Designing an antibody Fv against ribosomal protein uS9

The target is small ribosomal subunit protein uS9 from Chloroflexota.

Target sequence: MAVRYHEGVGRRKTSSARVRVMTGTGGFTVNDKPAADYFTRLGDMHAIMAPVRAAGLENKLDITVKVIGGGVTGQAGAVVQGLARALVVLDENLRPAMRAQGLLTRDSRMKERKKPGLKRARKAPTYTKR

Starting Fv, with its heavy chain (HC) and light chain (LC) each numbered sequentially: VH: QVQLQQPGAELVKPGASVKLSCKASGYTSTDDKAHWVKQRPGRGLEWIGRIQTADGSTAYNEKFKSKATLQVDKPSSTAYMQLSSLTSEDSAVYYCARMPIMDENGKIYWGQGTTLTVSS VL: QAVVTQESALTTSPGETVTLTCRSSTGAITKDNNVNWVQEKPDHLFTGLIGGTSNRFPGVPARFSGSLIGDKAALTITGGQTEDEAIYFCALLDGPTSVFGGGTKLTVL

Every structure and binding outcome here is a prediction from a computed interface, and none has been measured.

If HC I101L/M102V went into the binder, would the modelled complex be more or less stable?

Result: Much less stable. In the starting design, these CDR-H3 residues lie against the target's strands. HC Ile101 makes a backbone hydrogen bond to target Arg20 and rests on target Thr64, while HC Met102 spreads across target Arg18, Arg20, Thr64 and Lys66. The variant cannot be placed reliably, so its contacts are unknown. Both substitutions stay hydrophobic, which suggests that shape matters here, though neither can be blamed alone.

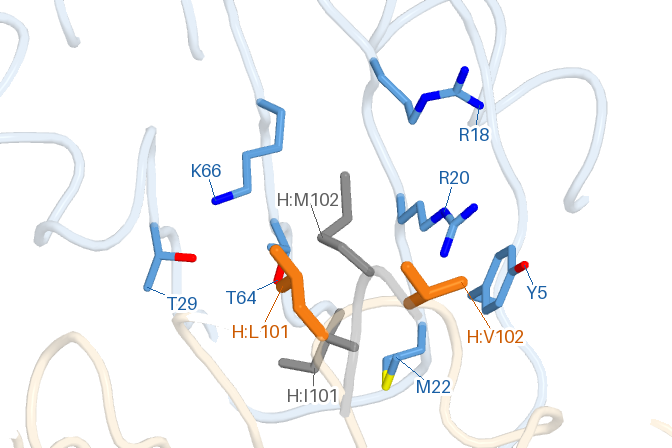
HC I101L/M102V laid onto the earlier pose, with old side chains gray, new ones orange, and target residues, including Arg18, Arg20, Thr64 and Lys66, blue. The close-ups each come from a single predicted structure, whose polar contacts are dashed; the text counts only contacts that most of the models share.

Does HC I101M with LC L93W leave predicted binding better or worse than the running best?

Result: Far worse. Besides replacing the branched HC Ile101 beside target Thr64, this variant puts a large ring into CDR-L3, where LC Leu93 meets target Thr23. No dependable bound structure emerges. A more flexible methionine or an oversized tryptophan could each spoil the fit, and their effects cannot be separated.

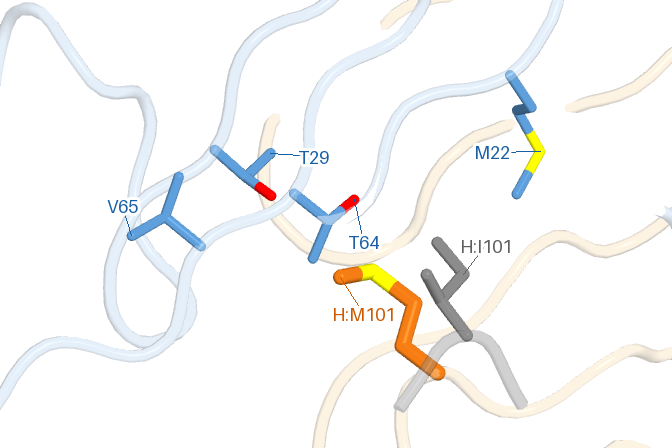
HC I101M laid onto the earlier pose, with target Met22, Thr29, Thr64 and Val65.

If the HC D103R variant were made, would it be expected to lose grip on the target?

Result: Yes, its predicted grip loosens sharply. HC Asp103, in CDR-H3, only grazes target Tyr5 and Arg20, so direct contacts do not explain so large a loss, and the variant's placement is uncertain. One possibility is that a positive charge is unwelcome near target Arg20.

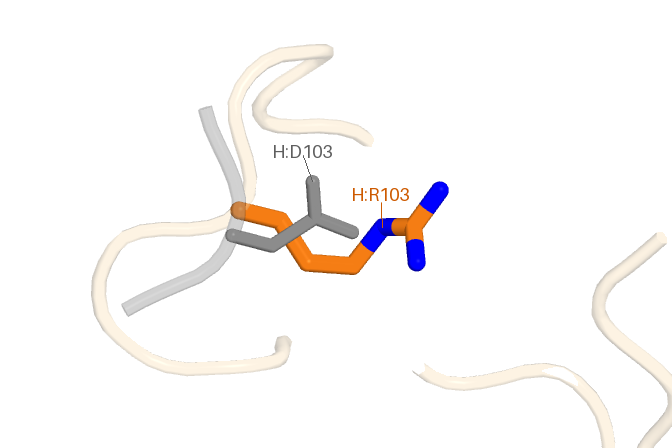
HC D103R laid onto the earlier pose, with no target residue close enough to be drawn.

What does HC K33V do to computed binding?

Result: It weakens it greatly. HC Lys33, in CDR-H1, lies along target Met22 and forms a salt bridge with target Asp62. Lysine suits this spot because it offers both a hydrocarbon stem and a charged tip. The variant has no trustworthy pose, but a short, neutral valine cannot make that salt bridge, which is the likely cost.

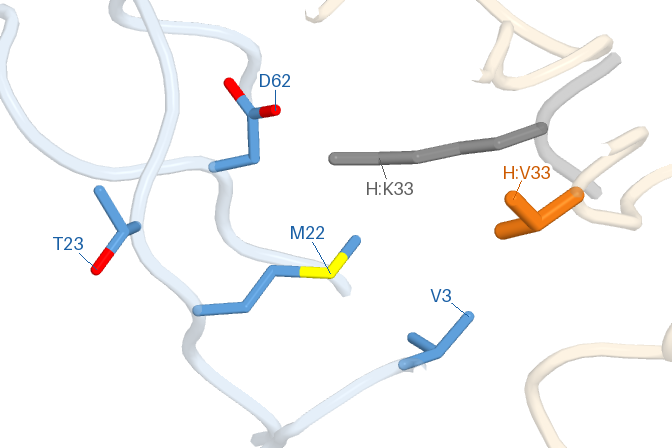
HC K33V with target Val3, Met22, Thr23 and Asp62.

Would HC M102I be a gain or a loss for predicted binding?

Result: A large loss, with no clear binding arrangement left. The long, flexible HC Met102 reaches target Arg18, Arg20, Thr64 and Lys66. Isoleucine, like the valine tried earlier, is shorter and branches next to the backbone, so it probably cannot cover the same surface. Here a substitution at this position is enough on its own to cause the drop.

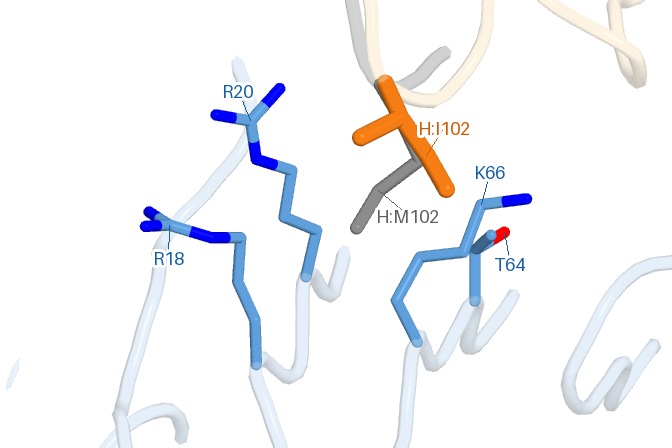
HC M102I laid onto the earlier pose, with target Arg18, Arg20, Thr64 and Lys66.

What is HC H35A with LC L93Q likely to do to binding?

Result: It is predicted to diminish it severely. HC His35, in CDR-H1, helps enclose target Met1, and LC Leu93 sits against target Thr23. Alanine would remove part of that enclosure, and glutamine would make a nonpolar contact polar. Either might be responsible, and the modelled complex is too uncertain to show new contacts.

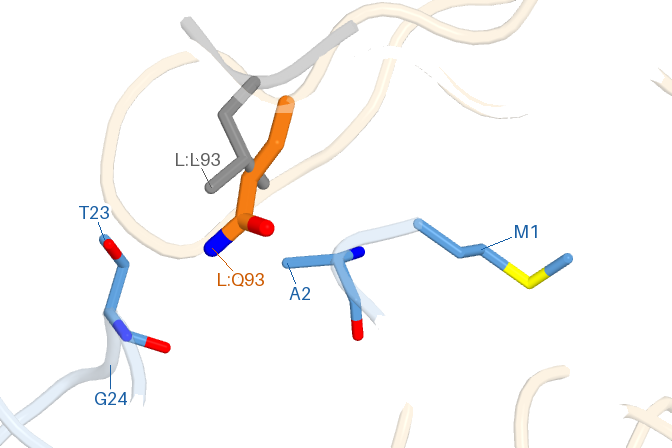
LC L93Q laid onto the earlier pose, with target Met1, Ala2, Thr23 and Gly24.

If HC D31E went into the binder, would the modelled complex be more or less stable?

Result: Far less stable. HC Asp31, in CDR-H1, hydrogen bonds to target Thr29 while sitting close to the like charge of target Asp32. Glutamate keeps the charge and adds a carbon, which may misalign the hydrogen bond or worsen the repulsion. Without a reliable structure for the variant, this remains an inference.

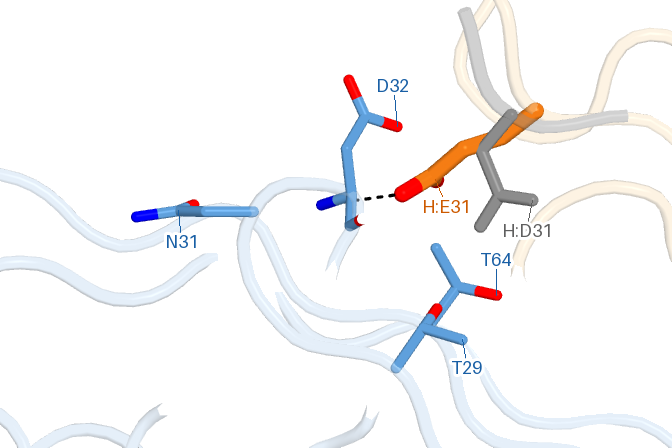
HC D31E with target Thr29, Asn31, Asp32 and Thr64.

Does LC G51S leave predicted binding better or worse than the running best?

Result: Much worse. LC Gly51 is a framework residue that just brushes target Val3, and the serine variant finds no convincing position on the target. The contacts do not explain the loss.

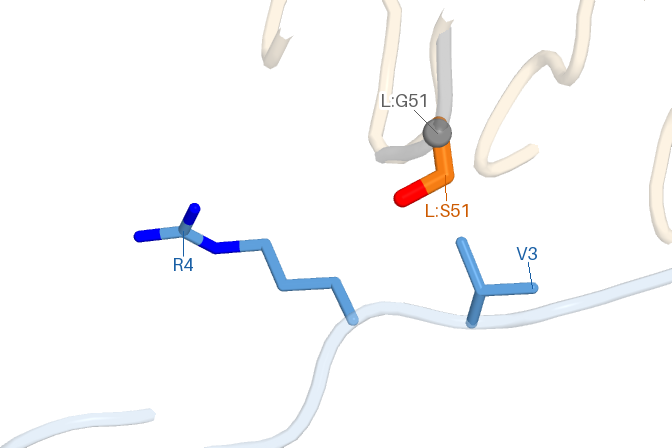
LC G51S laid onto the earlier pose, with target Val3 and Arg4.

If the HC R50D variant were made, would it be expected to lose grip on the target?

Result: Yes, its computed grip loosens a great deal. HC Arg50, in CDR-H2, joins HC Lys33 in pairing with target Asp62. Aspartate gives up that salt bridge and places a negative charge near another, a plausible reason why no well-defined complex is predicted.

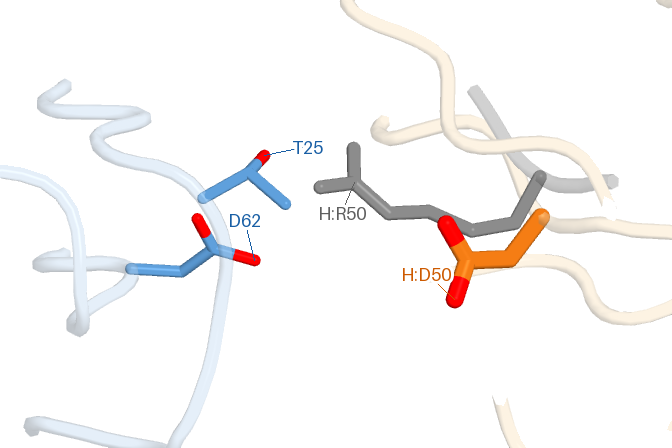
HC R50D with target Thr25 and Asp62.

What does HC D31N/A54V do to modelled binding?

Result: It weakens it greatly, leaving the pose unresolved. Asparagine should relieve the repulsion between HC Asp31 and target Asp32, but it may also alter the hydrogen bond to target Thr29. HC Ala54, in CDR-H2, fits against those same target residues, where valine may be too bulky. Neither substitution is tested alone, and the starting design is still the running best.

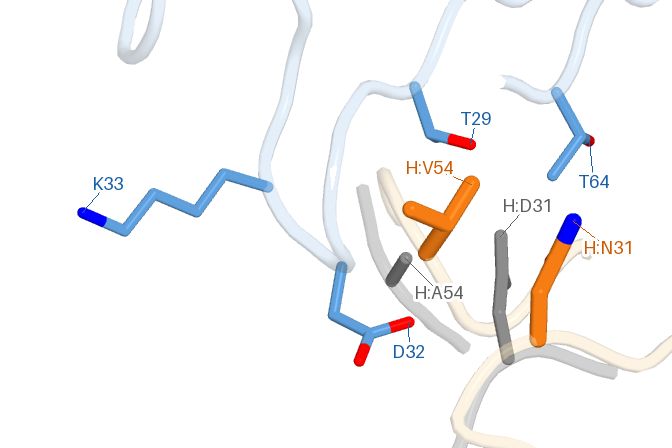
HC D31N/A54V laid onto the earlier pose, with target Thr29, Asp32, Lys33 and Thr64.

Would LC N36D be a gain or a loss for predicted binding?

Result: A gain. LC Asn36, in CDR-L1, hydrogen bonds to the backbone of target Met1. Aspartate bonds to the backbones of both target Met1 and Ala2 and nestles against them. A carboxylate is a good acceptor for backbone NH groups, and it may also be drawn to the positive amino terminus of the target chain. LC N36D is carried forward in the new running best.

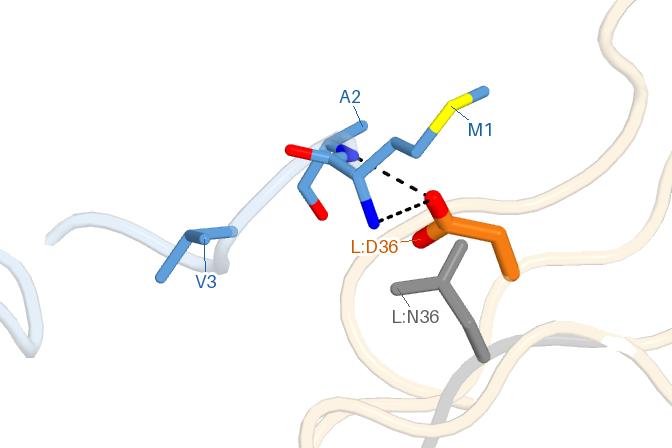
LC N36D with target Met1, Ala2 and Val3.

What is LC G51P/T97V likely to do to binding?

Result: It is predicted to enhance it. LC Gly51 skims target Ala2 in the running best, and proline instead skims target Arg4. LC position 97, in CDR-L3, has no lasting target contact as threonine or valine, but its neighbour LC Pro96 gains one with target Thr25. The benefit may be indirect, through loop shape, and cannot be assigned to either substitution. The earlier loss with serine evidently does not mean that LC position 51 must always be glycine. Both substitutions join the running best.

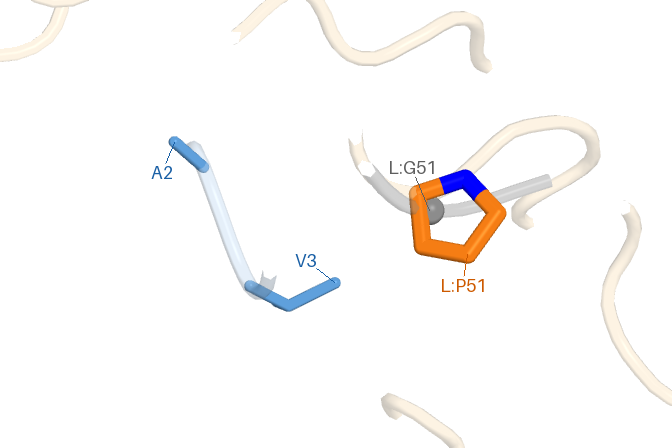
LC G51P with target Ala2 and Val3.

If HC A59M went into the binder, would the modelled complex be more or less stable?

Result: About equally stable. HC Ala59, in CDR-H2, hardly reaches target Thr25, whereas methionine settles against it. Meanwhile, hydrogen bonds are lost from HC Arg50 to target Thr25 and from HC Lys74 to the backbone of target Asp32. The changes appear to cancel, and the substitution is not kept.

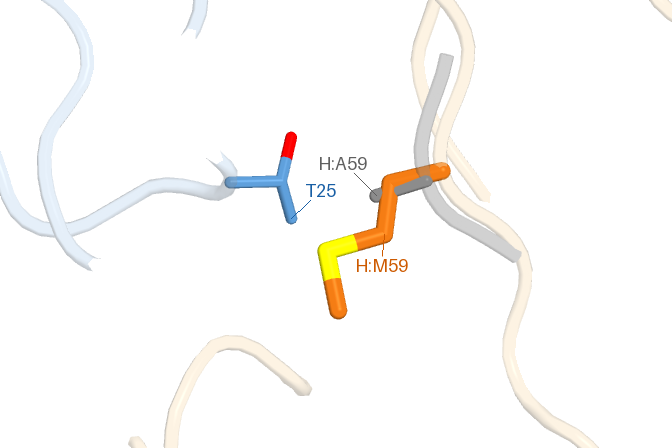
HC A59M with target Thr25.

Does HC G106P leave predicted binding better or worse than the running best?

Result: Better. HC Gly106, in CDR-H3, has only a glancing contact with target Val3, while proline lies against target Tyr5. HC Met102 also gains a backbone hydrogen bond to target Arg18, though HC Lys33 loses some close contact with target Asp62 while keeping its salt bridge. Proline's ring pairs well with aromatic side chains, and its rigidity may steady the loop. The substitution is kept.

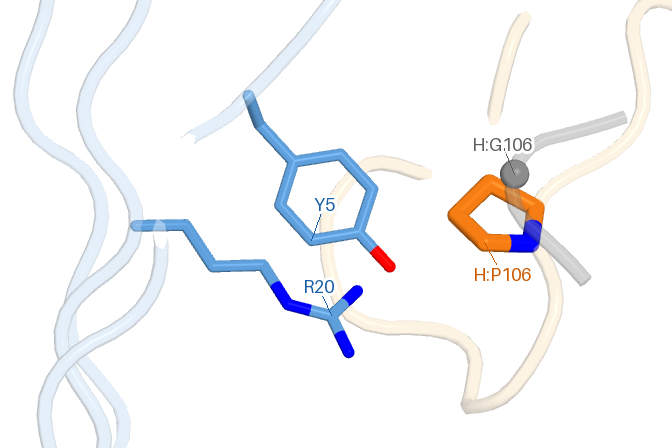
HC G106P with target Tyr5 and Arg20.

Which design is best overall?

It carries HC G106P and LC N36D/G51P/T97V. It is predicted to bind far better than the starting design, and its interface is modelled with confidence.

Final sequence: VH: QVQLQQPGAELVKPGASVKLSCKASGYTSTDDKAHWVKQRPGRGLEWIGRIQTADGSTAYNEKFKSKATLQVDKPSSTAYMQLSSLTSEDSAVYYCARMPIMDENPKIYWGQGTTLTVSS VL: QAVVTQESALTTSPGETVTLTCRSSTGAITKDNNVDWVQEKPDHLFTGLIPGTSNRFPGVPARFSGSLIGDKAALTITGGQTEDEAIYFCALLDGPVSVFGGGTKLTVL

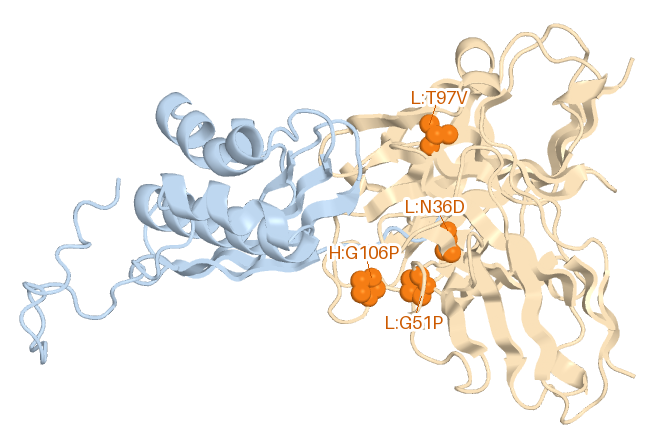
The whole final complex, with the target pale blue, the binder pale orange, and side chains that differ from the start as orange spheres.

What does this target want from a binder?

The predictions favor a pocket for the start of the target chain. HC His35, Trp47, Ala97, Ile108 and Trp110 and LC Phe100 surround target Met1, while aspartate at LC 36 holds the backbone of target Met1 and Ala2. This arrangement may depend on the target beginning exactly as shown.

Along the target's strands, they favor isoleucine at HC 101 and a long, unbranched methionine at HC 102, with backbone hydrogen bonds to target Arg20 and Arg18. Positive side chains at HC 33 and 50 suit target Asp62, and proline at HC 106 suits target Tyr5. The best design also keeps the short HC Asp31 and Ala54 beside target Thr29, and LC Leu93 against target Thr23. LC Pro51 and Val97 are supported only as a pair.

The predictions argue against removing or reversing the charges that face target Asp62, putting arginine at HC 103, using a short branched residue at HC 102, lengthening HC Asp31, or placing serine at LC 51. They also show no net benefit from added bulk at HC 59, where a new contact comes with lost hydrogen bonds.